The starting design is a nanobody directed at a thioredoxin from Halobacteria.

Target: MTVRLLDFHADWCGPCKTQDPILEELQEELGDAFELQKIDVDEQQDVANQYQVRSLPTLIVESDDGVVDRFVGVTQKEDLEDAISQAAAAA

Starting design: EVQLVESGGGLVQAGGSLRLFCAASGFTVSDYTMAWLRQAPGKRREWVALIDTDGNTDYADSVKDRFTISRDNAKNTVSLQMNSLKPEDTAIYFCAREDNGGAILWGQGTQVTVSS

Folding the sequences together gives this model.
Amino acid sequence: MTVRLLDFHADWCGPCKTQDPILEELQEELGDAFELQKIDVDEQQDVANQYQVRSLPTLIVESDDGVVDRFVGVTQKEDLEDAISQAAAAA
Amino acid sequence: EVQLVESGGGLVQAGGSLRLFCAASGFTVSDYTMAWLRQAPGKRREWVALIDTDGNTDYADSVKDRFTISRDNAKNTVSLQMNSLKPEDTAIYFCAREDNGGAILWGQGTQVTVSS
């Protein structure tokens, strides 16, 4: 079972820059528990449309069974850890 | 529901002018930093102009002195006056709202095409 964290971002998104160090810290602490996929909404517009992303940053935790959780705006490490753990347990 | 709807785009000759409008619903424009972004064909989106909650404005170097952002609090709108338009200004223009470090959202965009 693969848990994925999708990070929708763009170069013009100031809050995404605030989110980046939080994701780096999360990856350092839980790196093997999930796969981080960074998605630039200007380069991968079809993916952003598929997930109906209309604001940034948008963070989606998903498993092979689908989307587990969705966060809009700067999201703290603890909330992401909880969602990743939930996705792993549900699998 | 928070929505941003852009309008006023169209085809214009180089050297001409257009005024874009952004109608906001679900929030008060003066409570947020409001901005215009644009995306030229095959390019990434870029900042064009912003107006903060205090009314301070800032512009990309490429549009400085040609474009003016303003807001009308009575109509709950933001506008972009674009003068001395050039073919390189051709883009889809997006209105955006920036929360205080929390999130950025944008509308569907309006096309501006500047012919030589």
């Amino acid at each position: 079972m693969t848990v994925r964290l999708l990070d929708f971002h763009a170069d013009w998104c100031g809050p995404c820059k605030t989110q980046d160090p939080i994701l780096e810290e999360l990856q350092e602490e839980l790196g093997d528990a999930f796969e981080l996929q960074k998605i630039d909404v200007d380069e991968q517009q079809d993916v952003a449309n598929q997930y109906q992303v209309r604001s940034l940053p948008t963070l989606i935790v998903e498993s092979d069974d689908g989307v587990v959780d969705r966060f809009v705006g700067v999201t703290q490490k603890e909330d992401l850890e909880d969602a990743i753990s939930q996705a792993a347990a549900a699998a | 529901e928070v929505q941003l709807v852009e309008s006023g785009g169209g085809l214009v000759q180089a050297g001409g002018s257009l005024r874009l409008f952004c109608a906001a619903s679900g929030f008060t424009v003066s409570d947020y930093t409001m901005a215009w972004l644009r995306q030229a064909p095959g390019k990434r989106r870029e900042w064009v102009a912003l107006i903060d909650t205090d009314g301070n404005t800032d512009y990309a170097d490429s549009v400085k002195d040609r474009f003016t952002i303003s807001r009308d609090n009575a109509k709950n709108t933001v506008s972009l006056q674009m003068n001395s338009l050039k073919p390189e200004d051709t883009a889809i223009y997006f209105c955006a709202r920036e929360d205080n470090g929390g999130a950025i959202l944008w509308g569907q965009g309006t096309q501006v095409t500047v012919s030589s």

Residues are numbered sequentially along each chain, not by an antibody scheme. The nanobody meets the target with its framework and CDR3 loop. Binder L37, R45, W47, I104 and W106 surround target W12, while binder R44 and R45 form salt bridges with the target's acidic D11, D40, D42 and E43. Binder G102 and I104 hydrogen-bond, backbone to backbone, with target V74 and L56, respectively. All structures and binding effects described here come from computation, not experiment.

## Step 1: L105F

Binder L105, in CDR3, rests against target S55. With phenylalanine there, the nanobody is about as likely to bind, by the model. The ring also reaches target V72, but this brings no clear benefit, and leucine stays.

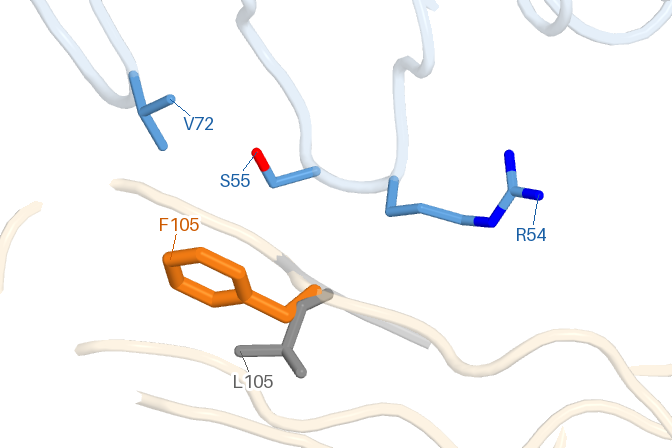
L105F near target R54, S55 and V72, with the old side chain gray, the new one orange and target residues blue. Only one of the repeated predictions is pictured each time, with dashes for its possible hydrogen bonds; a bond that most other predictions lack is treated as absent in the text.

## Step 2: G102S

Binder G102 holds target V74 through its backbone. By the model, serine makes binding more likely, and this variant becomes the working design. The contact is unchanged, so one possible explanation is that serine, being less flexible than glycine, steadies the loop.

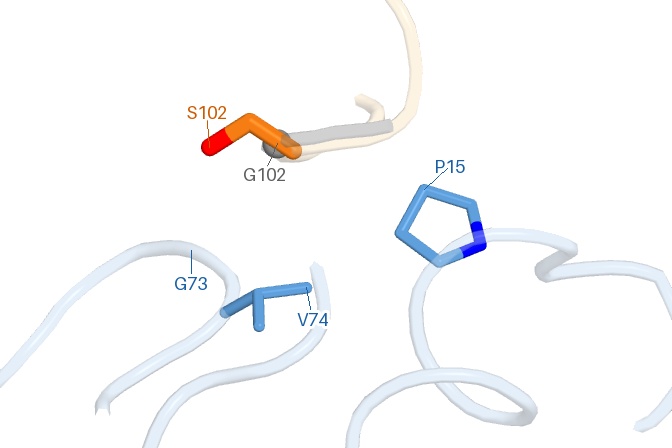
G102S beside target P15, G73 and V74.

## Step 3: N100G, S102A, A103L, I104K

In CDR3, N100 has no steady contact, S102 bonds to target V74, and A103 grazes target P15, S55–P57 and G73. Binder I104 lies against target W12, C13 and P15 and bonds through the backbone to S55 and L56. The variant is far less likely to bind, by the model, and is discarded. It cannot be placed reliably on the target. Burying lysine's charge in a nonpolar site is a plausible cause, though no substitution is isolated.

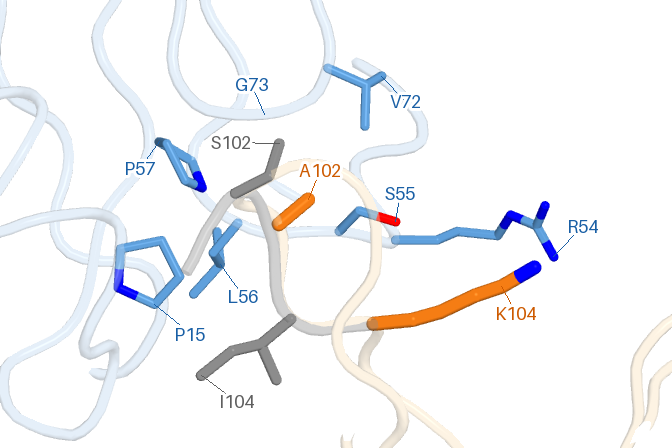
I104K and S102A amid target P15, S55, L56 and V72.

## Step 4: G101R, A103S

Binder G101 lightly brushes target P15, T18 and V74, while A103 skims the patch around target P57. The model finds this pair about as likely to bind as the working design, which stands. Both new residues keep the same faint contacts, apparently adding little.

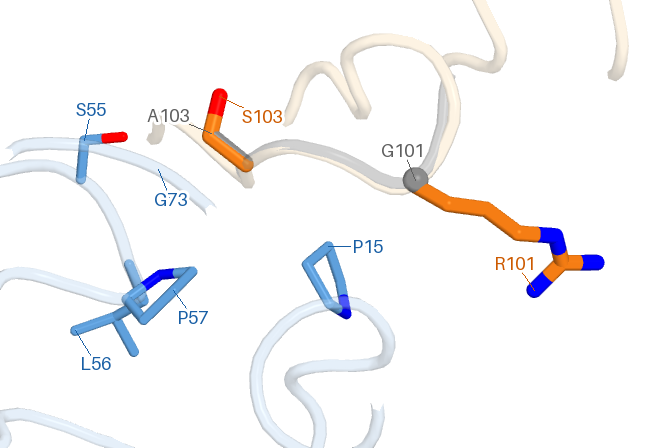
A103S and G101R near target P15, P57 and G73.

## Step 5: I104L

Binder I104 nestles against target W12, C13 and P15. Its isomer leucine leaves the nanobody less likely to bind, by the model, so isoleucine stays. Leucine keeps target W12 and the bond to L56, but loses C13, P15 and the bond to S55. Shape seems to matter: isoleucine branches closer to the backbone and probably fills this site better.

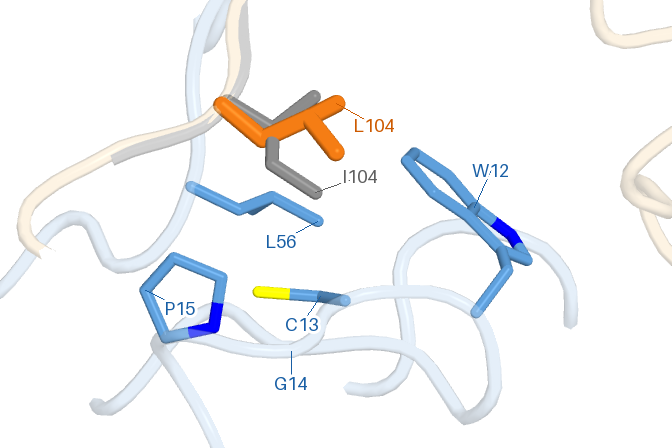
I104L with target W12, C13, P15 and L56.

## Step 6: G101S

Binder G101 sits at the interface edge, by target P15, T18 and V74. Serine makes binding less likely in the model and is not kept. It loses only the faint touch on target T18, which hardly explains the result.

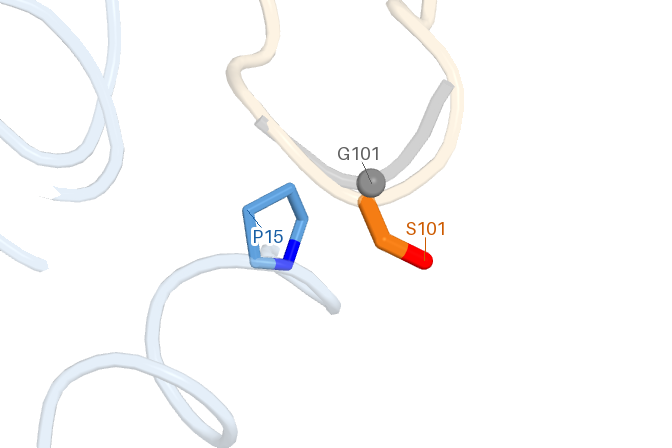
G101S beside target P15.

## Step 7: N56R, S102G

Binder N56, in CDR2, has no steady contact, and S102 bonds to target V74. The modelled chance of binding falls, and the pair is dropped. Binder R56 finds no partner, while G102 keeps the backbone bond. Undoing step 2 could account for the decline, leaving arginine's effect unknown.

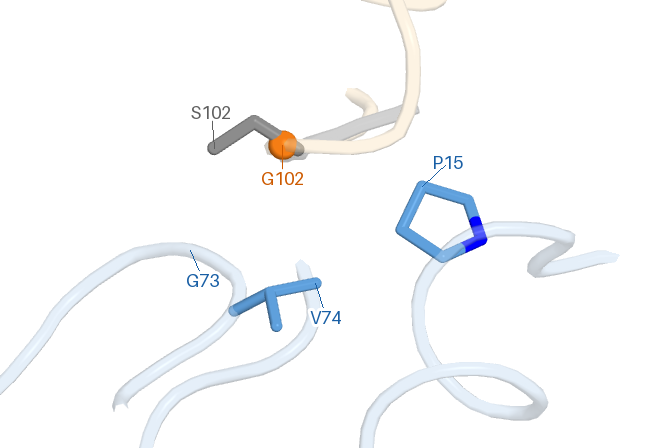
S102G near target P15, G73 and V74.

## Step 8: G101K, S102L, A103P, L105A

Binder G101 and A103 touch the target lightly, S102 bonds to target V74, and L105 meets target S55. By the model, this combination is much less likely to bind, and the working design stands. No dependable binding arrangement emerges. Proline may distort the bonded stretch of backbone, but any of the substitutions could contribute.

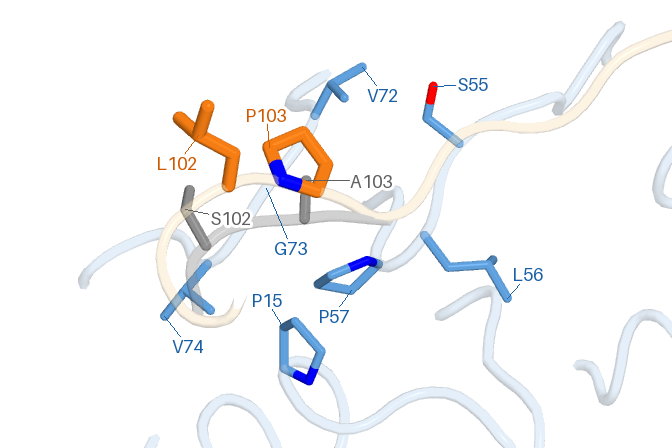
A103P and S102L among target P15, P57, G73 and V74.

## Step 9: G101W

Tryptophan replaces binder G101, with its faint contacts to target P15, T18 and V74. The result is less likely to bind, by the model, and is set aside. The ring only grazes target T18 and V74. Binder I104 gains packing with target L56, but R45 loses its packing with target D42, and W106 its backbone bond to target R54, suggesting that the whole nanobody shifts.

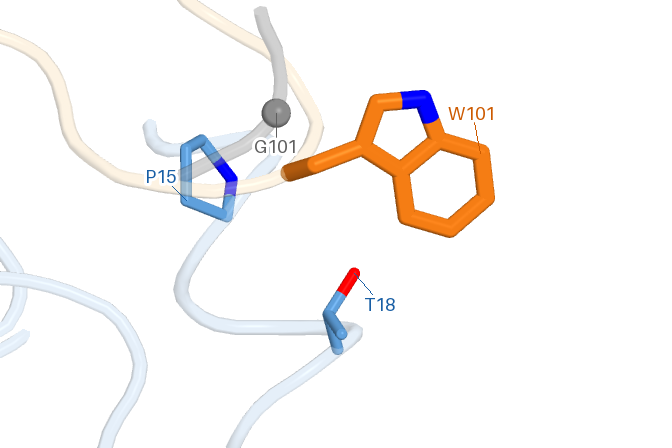
G101W near target P15 and T18.

## Step 10: G101A

This substitution adds just a methyl group to binder G101, next to target P15, T18 and V74. Binding becomes less likely, by the model, and glycine stays. Alanine brushes only target P15, and binder R45 again loses packing with target D42. Since small and large replacements both cost something, the loop may favor a conformation that glycine adopts easily, although arginine was tolerated alongside A103S.

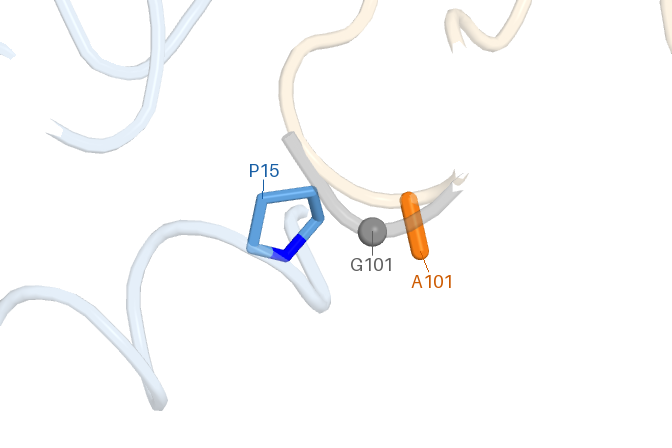
G101A beside target P15.

## Step 11: G101I, A103T

Binder G101 and A103 both skim the target around its P15. The model rates this variant less likely to bind, so neither substitution is retained. Binder T103 settles against target V72 and G73, I101 stays peripheral, and I104 loses its bond to target S55. Losing glycine may be enough to explain the decline.

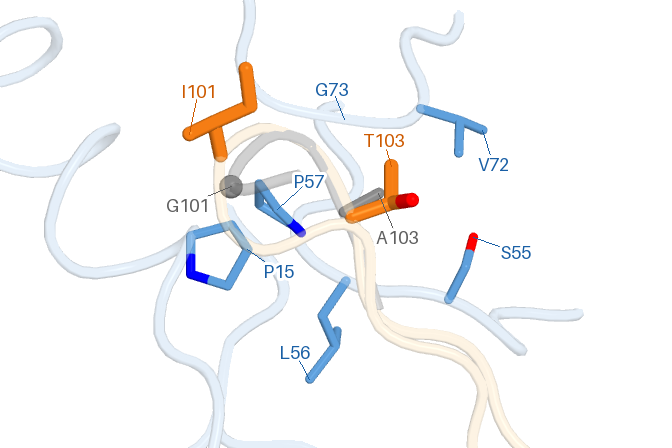
A103T and G101I near target P15, V72 and G73.

## Step 12: S102R, L105Y

Binder S102 bonds to target V74, and L105 leans on target S55. The new pair is more likely to bind, by the model, and enters the working design. Binder R102 preserves the backbone bond and Y105 extends to target V72, although I104 loses its bond to target S55. Phenylalanine reached V72 without benefit in step 1, so arginine or tyrosine's hydroxyl may matter, but their effects are not separated.

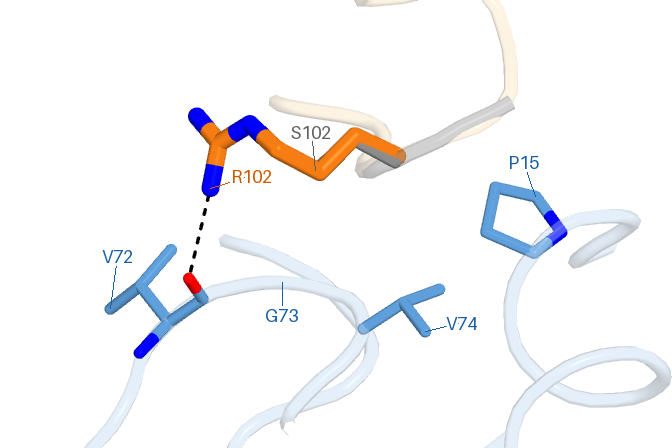
S102R with target V72, G73 and V74.

## Step 13: G101M, R102L, I104E, Y105N

Binder G101 grazes target P15 and V74, R102 bonds to V74, I104 fills the site by target W12, and Y105 covers target S55 and V72. By the model, binding is far less likely, and the variant is rejected. Its position on the target is uncertain. As in step 3, a charge replaces I104, a plausible but unisolated cause.

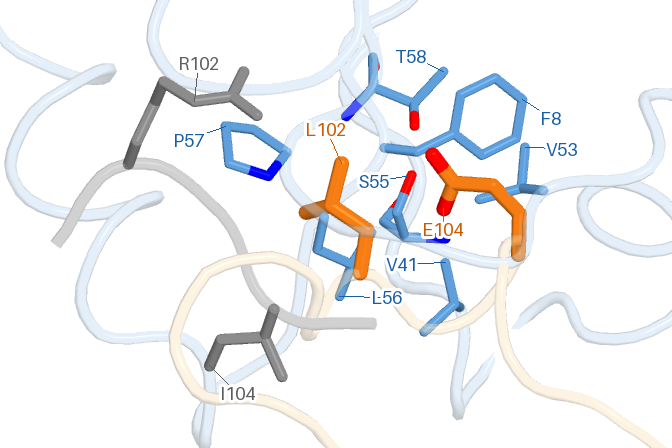
R102L and I104E, with the variant laid onto the earlier design's pose, near target S55, L56 and P57.

## Step 14: D31T, T53K

Binder D31 in CDR1 and T53 in CDR2 have no lasting target contacts. The modelled likelihood of binding is essentially unchanged, as is the working design. Neither replacement engages the target, which probably explains the indifference.

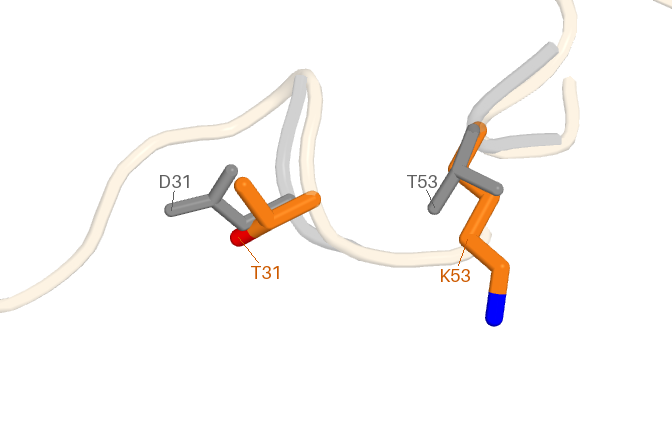
D31T and T53K, with no target residue close enough to draw.

## Step 15: G101S, A103F

Binder G101 brushes target P15 and V74, and A103 lies lightly against target P15, L56, P57 and G73. This variant is far less likely to bind, by the model, and is dropped. Binder F103 presses on target V72 and G73, while Y105 trades target V72 for R54. G101S was already unfavorable alone, and the bulky ring may add to the cost by displacing tyrosine.

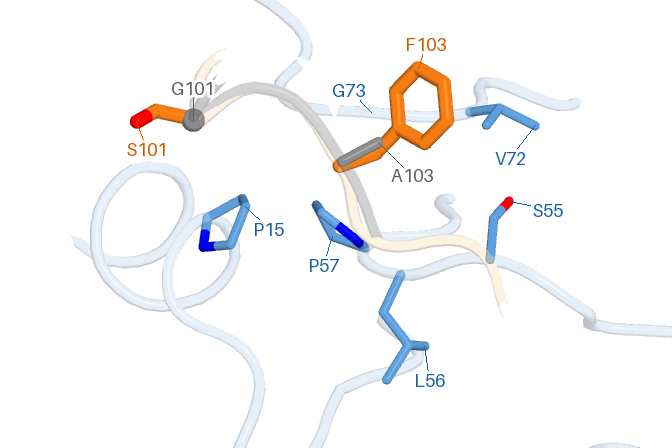
A103F and G101S near target P15, P57, V72 and G73.

## Step 16: S30Q, D58K, E98L, N100Q

Binder S30 in CDR1, D58 in CDR2, and E98 and N100 in CDR3 all lack steady target contacts. Together, the substitutions make the nanobody more likely to bind, by the model, and are carried forward. None of the new residues engages the target steadily either, so their contacts offer no explanation. Altered loop shape or a more positive charge facing an acidic target might contribute.

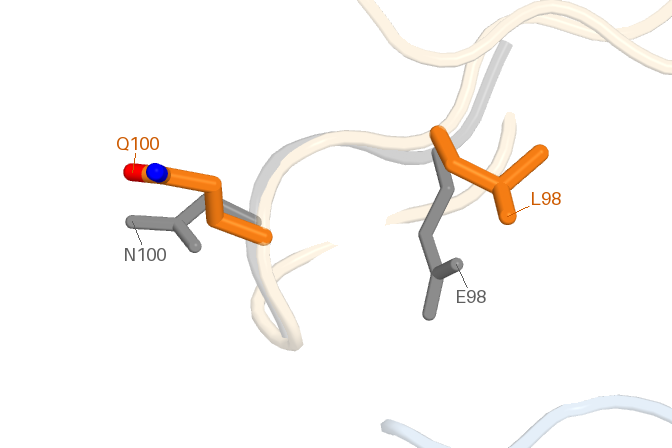
E98L and N100Q, with no target residue close enough to draw.

## What the target wants

The best design carries S30Q, D58K, E98L, N100Q, G102R and L105Y, and by the model is far more likely to bind than the starting nanobody.

Final design: EVQLVESGGGLVQAGGSLRLFCAASGFTVQDYTMAWLRQAPGKRREWVALIDTDGNTKYADSVKDRFTISRDNAKNTVSLQMNSLKPEDTAIYFCARLDQGRAIYWGQGTQVTVSS

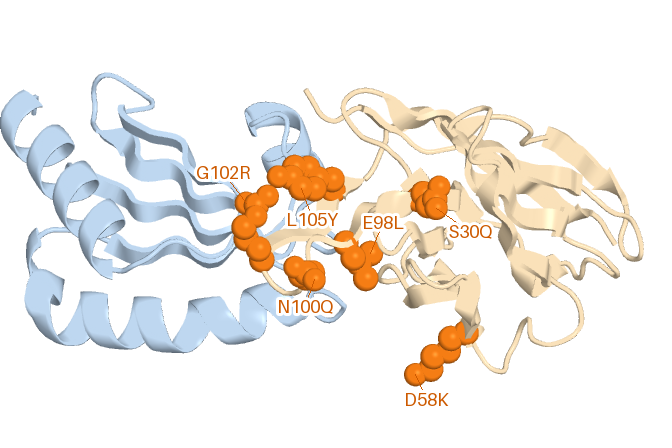
The final complex, with the target pale blue, the binder pale orange and side chains that differ from the start as orange spheres.

The predictions favor enclosing target W12 with large nonpolar surfaces, here from binder L37, W47, I104, W106 and the stalk of R45. Binder R44 and R45 supply positive charge for target D11 and D42, and W106 also spans target V53–L56. These framework residues were never varied, so their importance is inferred from contacts.

In CDR3, the predictions favor backbone bonds from positions 102 and 104 to target V74 and L56, with isoleucine at 104, glycine at 101 and a small residue at 103. Arginine at 102, which in the final complex also bonds to the backbone of target V72, does well together with tyrosine at 105. They disfavor leucine at 104, most replacements of G101, and the broad CDR3 rewrites that included a charge at 104 or proline at 103. Extra contact with target V72 is not, by itself, a sign of better predicted binding.